# Side-chain swaps in a minibinder against NusG

The target was the transcription termination/antitermination protein NusG, from the Terrabacteria group.

Target sequence: MSQGQWYLLYVSSGREDRAKRNLEQRVKYMDAGDKIFSVVVPTTNEMEIRAGKRRTVVRKAFPGYIMVQMDLDEESWDIVRNTPGVAGFVSTGVKPTPLVEAEAKTILERMQDSPTEVKVAFQRGDSVRVTSGPFIDFIGKVEEVNAEKGKAIVALSLFGRETPVELDFLSVEKL

Starting binder sequence: PSMFERFLIPFREHNPEISDKDAEDFRGMYRRLPGMTLEQRETFFSVVASNISPDNKDLLQMLEDLREDWYANN

Predicted complex (target, then binder):
């Protein structure tokens, strides 16, 4: 019934995916799938608007760490700690400290969620240039951002004064 | 003179802060409309209207006439 506990592993920042692959390969090679069940690189999804394009960007939630779900014994511990790219277990003293189940669940759920945070490349107060439409090449200051509609209100210098104009995120770029 | 140029005269009188450069930029915007989407064109006319007092009904009517003329010929 139990599916083992979740543990954190130290790895080099930027090498999380390599360490995951190495551990998965070693588990297969050592026929240890009955003890080591899952290896996860913790990430979050963020939405960015860059160069007029909307994209989801995957970020490392905990740089320098990966997670493993396993039954810990002398054999499984030895397999994990001797994996290339794995520096060791996060431990209390000499003994690996398992994640509390609720914490592990929260991390895993955040990886599967749609972006809960939209990161627009610009924000209120930024200077932007209009890249399409009748106001192309005008420069203005962002007054409001409506991420749900994908629109921004930009104060452009038109007709001798500051004129607020509603523009799509795709029609502006940060200076 | 074109309907646009006839509109521009009273528009500049209504907005005396419009420089010659501002007027030339305005001409450029108007000239680019055939390459725009419907939404972009309507945004353009809405922005022009926003620079006209609601009480200046004659100028607002001239703008609507300009808009209708543009669609009739494009």
């Amino acid at each position: 019934m139990s599916q083992g506990q979740w543990y954190l592993l130290y790895v080099s920042s930027g090498r999380e995916d390599r360490a995951k692959r190495n551990l998965e390969q070693r588990v297969k090679y050592m026929d240890a799938g009955d003890k080591i069940f899952s290896v996860v690189v913790p990430t979050t999804n963020e939405m960015e608007i860059r160069a007029g394009k909307r994209r989801t960007v995957v970020r490392k939630a905990f740089p320098g760490y990966i997670m493993v779900q396993m039954d810990l014994d002398e054999e499984s511990w030895d397999i994990v700690r001797n994996t290339p790219g794995v520096a060791g277990f996060v431990s209390t003293g000499v003994k690996p400290t398992p994640l509390v189940e609720a914490e592990a669940k929260t991390i895993l759920e955040r990886m599967q969620d749609s972006p809960t945070e939209v990161k627009v490349a610009f924000q209120r107060g930024d200077s932007v240039r209009v890249t399409s439409g009748p106001f192309i090449d005008f420069i203005g200051k962002v007054e409001e951002v409506n991420a749900e509609k994908g629109k921004a209100i930009v104060a452009l210098s038109l007709f001798g004064r500051e004129t607020p104009v509603e523009l799509d995120f795709l029609s502006v770029e940060k200076l | 003179p074109s309907m646009f140029e006839r509109f521009l005269i009273p528009f500049r009188e209504h907005n005396p802060e419009i420089s010659d450069k501002d007027a030339e930029d305005f001409r450029g915007m108007y000239r680019r409309l055939p390459g725009m989407t419907l939404e972009q064109r309507e945004t353009f006319f809405s922005v022009v209207a926003s620079n006209i007092s609601p009480d200046n009904k004659d100028l607002l009517q001239m703008l609507e006439d300009l808009r209708e003329d543009w669609y009739a010929n494009n």

The site combined strands and loops. Target residues G133, P134, F135, I136 and F138 formed a largely nonpolar patch that met helices 2 and 3 of the 74-residue binder. Target F159 was surrounded by binder side chains including F11, I18 and F26, while target K151 and R161 offered charged partners. Throughout, residues numbered above 100 belong to the target, and the rest to the binder.

All structures and binding effects here were computed, and only experiments could confirm them. Each variant was compared with the reference, meaning the best design up to that point.

## 1. V47M

The V47M variant was predicted to bind the target worse. In helix 3, V47 had rested against target F135 and V165, whereas the variant could not be placed reliably. Methionine may have been too long for a space that suited compact valine.

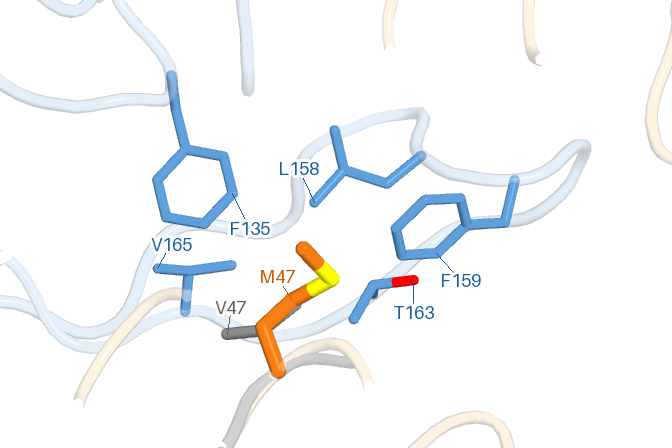
V47M overlaid on the earlier pose, with the old side chain gray, the new one orange, and target F135, L158, F159, T163 and V165 blue. Throughout, dashed lines are the polar contacts of just the one model drawn; the description keeps to bonds found in a majority of the models.

## 2. F26V

F26V, within the binding region, disfavored predicted binding. Valine still reached target F159 from helix 2, but binder D22 lost its hold on F159 and its hydrogen bond to the G160 backbone, and F44 left F135. The larger ring probably supported the packing around it.

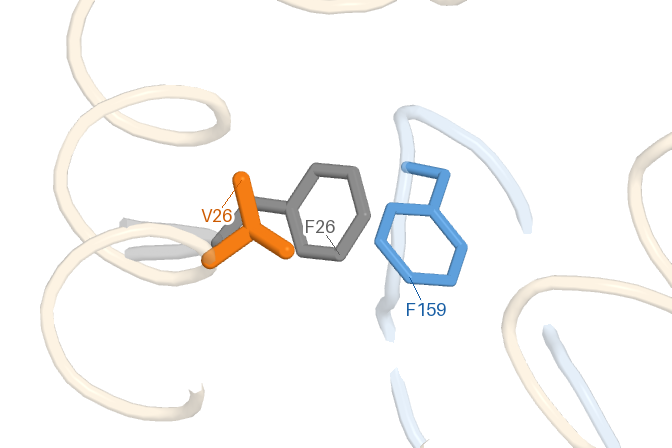
F26V beside target F159.

## 3. D25I/E39W

Carrying D25I/E39W, the binder was expected to attach far less firmly. D25 had lain against target F138, and E39 had formed a salt bridge with K151, despite the like charge of nearby D168. No dependable pose emerged. Trading that bridge for a bulky ring may have hurt, but neither swap was tested alone.

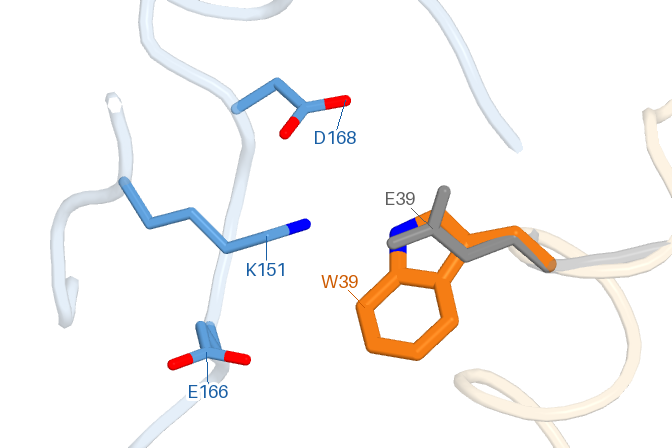
E39W overlaid on the earlier pose, near target K151, E166 and D168.

## 4. N51Q

N51Q likely made the modelled binder neither tighter nor looser than the reference. Glutamine in helix 3 preserved the packing against target F159 and R161 and a hydrogen bond to R161, although the backbone hydrogen bond disappeared. The longer amide seemed an adequate substitute, but N51 was retained.

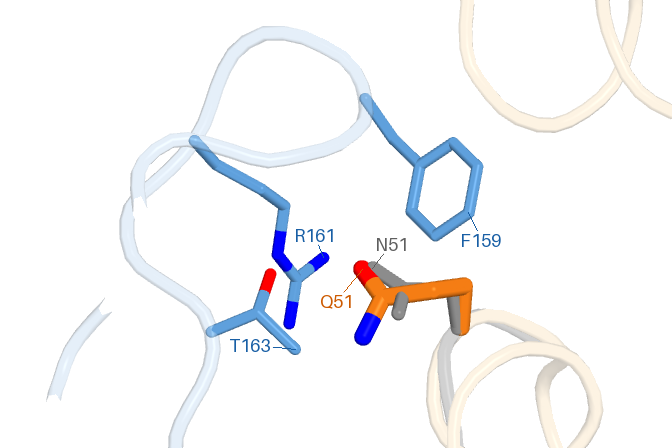
N51Q with target F159, R161 and T163, the old binder overlaid on the new pose.

## 5. R32Y

Per the model, R32Y probably lowered affinity. From helix 2, R32 had hydrogen-bonded to the backbone of target P134 and leaned on I136. Tyrosine made no lasting contact, and binder M29 also slipped off P134. A rigid ring apparently could not follow this loop as a long, flexible side chain did.

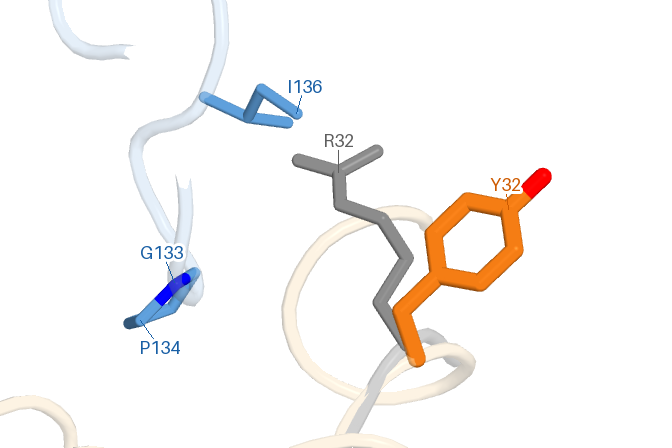
R32Y beside target G133, P134 and I136.

## 6. F26N/N51S

The F26N/N51S variant was predicted to bind far worse, and its position on the target was uncertain. Both original residues had touched target F159, and N51 had also hydrogen-bonded to R161. Smaller, polar replacements plausibly left F159 poorly covered, though their separate effects were unknown.

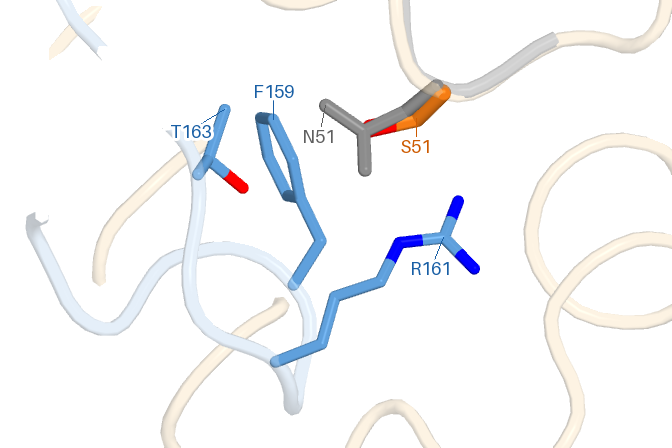
N51S overlaid on the earlier pose, near target F159, R161 and T163.

## 7. N15L

N15L, in a binder loop, favored predicted binding. Asparagine had hydrogen-bonded to target R161; leucine packed against it instead, while binder N51 stopped doing so. Arginine has a nonpolar stem, and covering it may have been worth more than a hydrogen bond that water could also supply. This variant became the reference.

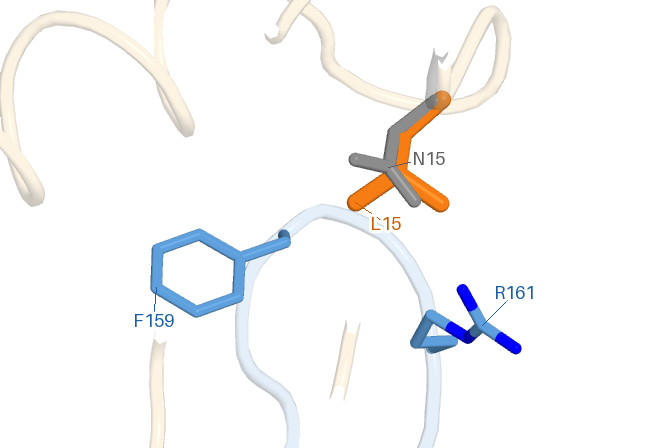
N15L beside target F159 and R161.

## 8. S53D

Carrying S53D, the binder was expected to attach about as firmly. Neither serine nor aspartate at this loop position engaged the target consistently, which probably explained the indifference to added charge. The swap was not kept.

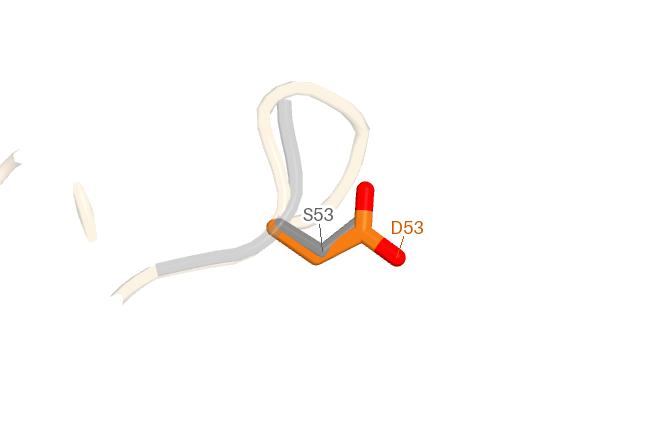
S53D, with no target residue close enough to be drawn.

## 9. F26G

F26G likely made the modelled binder far looser than the reference. It removed the ring that had met target F159, and no trustworthy pose remained. Glycine could both leave a cavity and weaken helix 2 through its backbone flexibility.

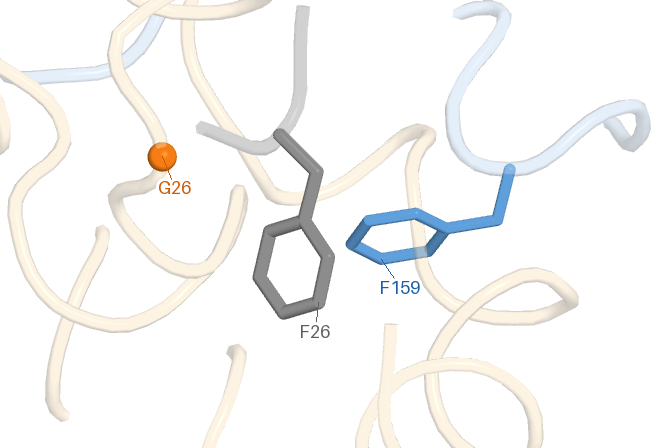
F26G overlaid on the earlier pose, beside target F159.

## 10. M36S

Per the model, M36S probably boosted affinity. Methionine in this binder loop had pressed against target G133 and P134, which serine only grazed. Meanwhile, binder R32 and L33 gained packing against P134, and M29 reached L158. A smaller residue seemingly let helix 2 settle onto the target. M36S joined N15L in the reference.

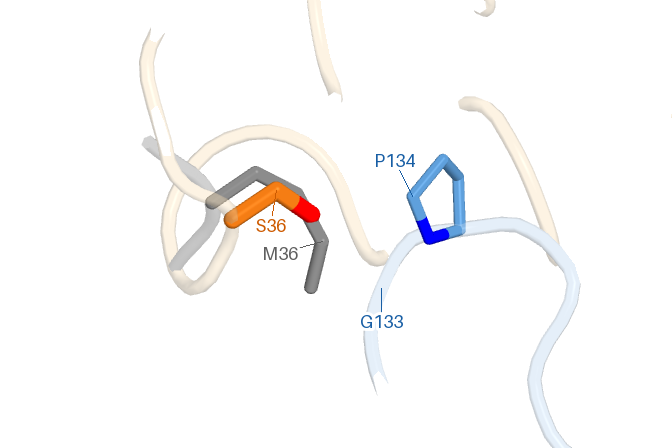
M36S beside target G133 and P134.

## 11. F26W

The F26W variant was predicted to bind far worse. Tryptophan still contacted target F159, but binder E17 lost its contact with G160. The larger ring may have crowded its neighbors, although this modest change in contacts hardly explained so large a drop.

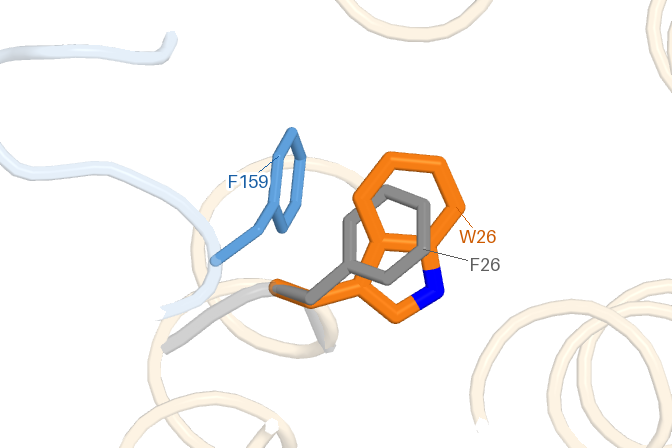
F26W with target F159, the old binder overlaid on the new pose.

## 12. M29L/N51D

M29L/N51D, within the binding region, strongly disfavored predicted binding. M29 had spanned target P134, F135, F138 and L158 from helix 2; leucine kept only F135 and F138, and binder F44 also lost P134. D51 gained a salt bridge with R161. The lost packing may have outweighed that attraction, but neither swap was isolated.

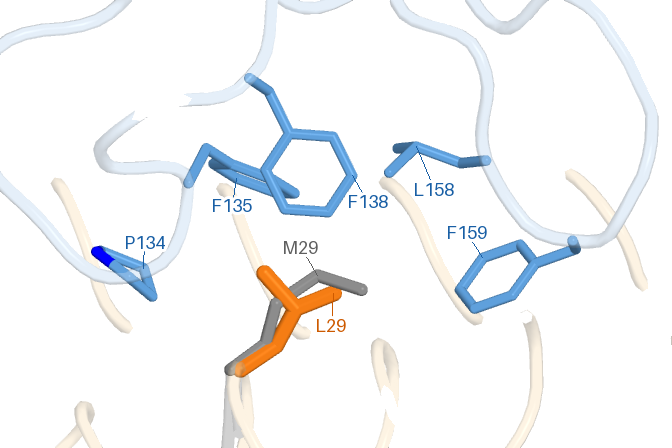
M29L among target P134, F135, F138, L158 and F159.

## 13. I18M/R32K

Carrying I18M/R32K, the binder was expected to attach more firmly. Loop residue M18 kept the contact with target F159, which binder L15 now reached too. K32 gave up the hydrogen bond to the P134 backbone but still lay along P134 and I136, so that bond appeared dispensable. Fuller enclosure of F159 may have helped, though the gain could be assigned only to the pair. Both swaps entered the reference.

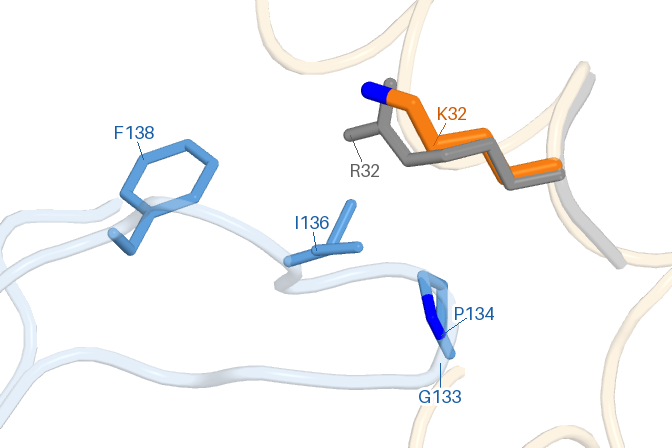
R32K beside target G133, P134, I136 and F138.

## 14. L33E

L33E likely made the modelled binder much looser. Leucine in helix 2 had covered target P134, whereas glutamate merely brushed G133. Binder R41 picked up P134, but K32 lost I136. A carboxylate, which is costly to strip of water, was presumably a poor partner for the nonpolar proline ring.

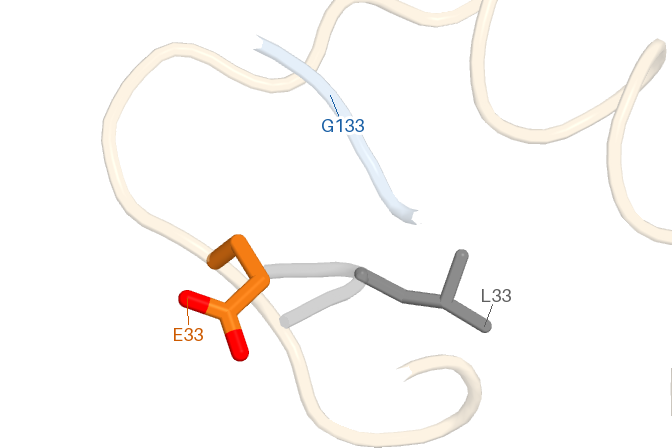
L33E with target G133, the old binder overlaid on the new pose.

## 15. S36L

Per the model, S36L probably lowered affinity sharply. Leucine restored the packing against target G133 and P134 that methionine had once provided, but binder M29 lost P134 and L158, and K32 lost I136. A new hydrogen bond from N51 to T163 did not compensate. Bulk at position 36 again seemed to obstruct helix 2.

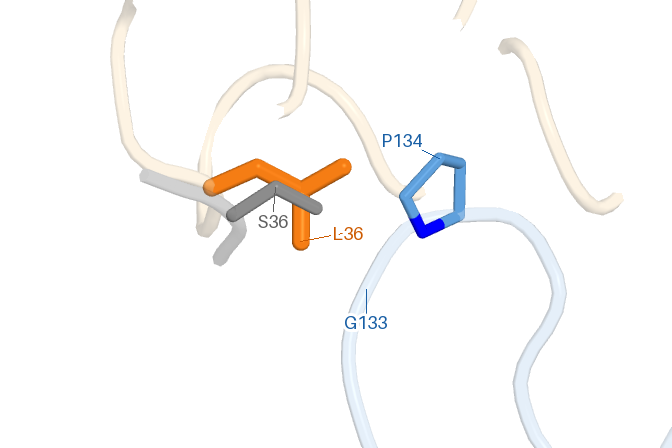
S36L beside target G133 and P134.

## 16. F26W

The F26W variant, now built on the reference containing M18 and K32, was again predicted to bind far worse. Either ring touched target F159, and no other contact was lost, so the contacts left the penalty unexplained.

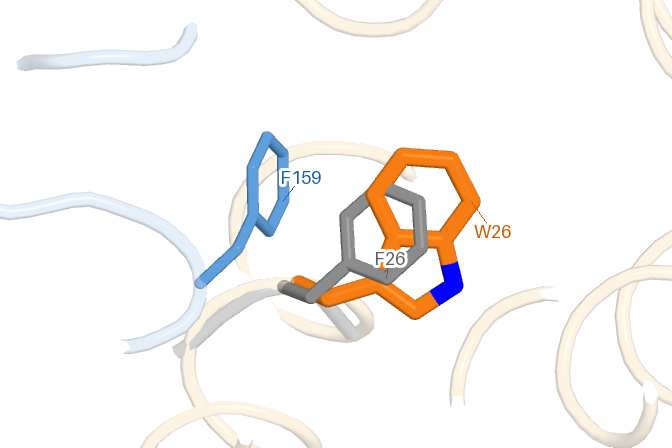
F26W beside target F159.

## 17. Q40T

Q40T, in helix 3, strongly disfavored predicted binding. Glutamine had hydrogen-bonded to target S132 and rested on G133; threonine touched P134 instead. The short, branched side chain probably lacked the reach to engage S132.

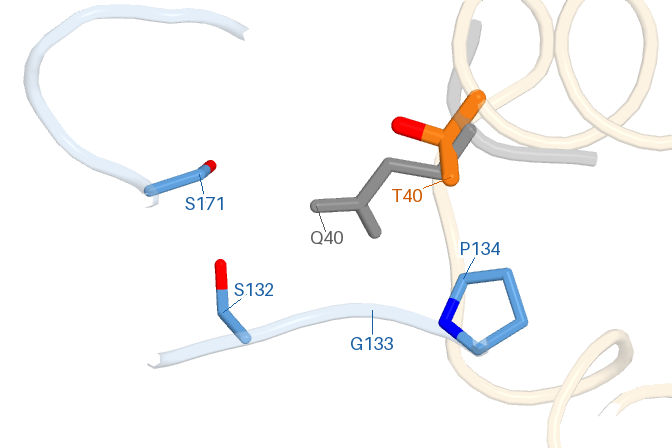
Q40T near target S132, G133, P134 and S171.

## The final design and what the target wanted

The best design was variant 13, carrying N15L/I18M/R32K/M36S. It was predicted to bind far better than the starting binder, with a confidently modelled interface.

Final binder sequence: PSMFERFLIPFREHLPEMSDKDAEDFRGMYRKLPGSTLEQRETFFSVVASNISPDNKDLLQMLEDLREDWYANN

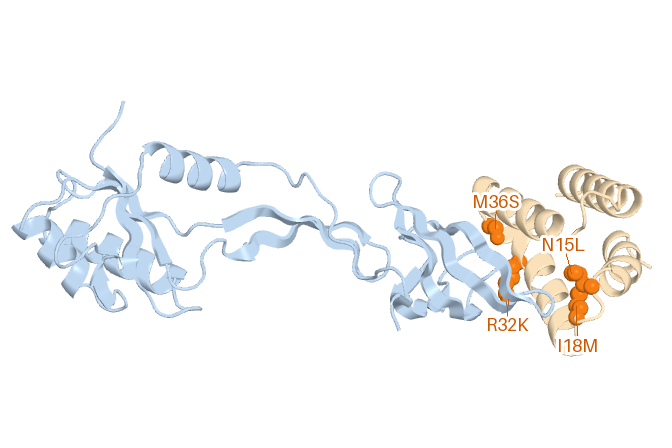
The final complex, with the target pale blue, the binder pale orange, and the side chains that differed from the start as orange spheres.

The predictions favored a largely nonpolar enclosure for target F159, including binder F11, L15, M18, F26 and M29. Phenylalanine suited position 26 better than any smaller or larger residue tried. Over the patch around target P134 and F135, they favored methionine at 29, a long, flexible, positive residue at 32, nonpolar leucine at 33 and compact valine at 47, alongside F44. A small serine at 36 appeared to leave room for this packing. The preference at 29 and the choices of M18 and K32 rested on paired swaps.

Among polar contacts, the predictions favored keeping binder Q40 by target S132 and accepted either amide at 51 by R161. The final design also linked binder E17 to R161, D22 to G160 and E39 to K151, though none of these positions was tested alone.

The changes to avoid, by these predictions, were resizing F26, placing an aromatic ring at 32 or a negative charge at 33, adding bulk at 36 or 47, and shortening Q40. A new contact appeared to offer little when it cost the packing of its neighbors.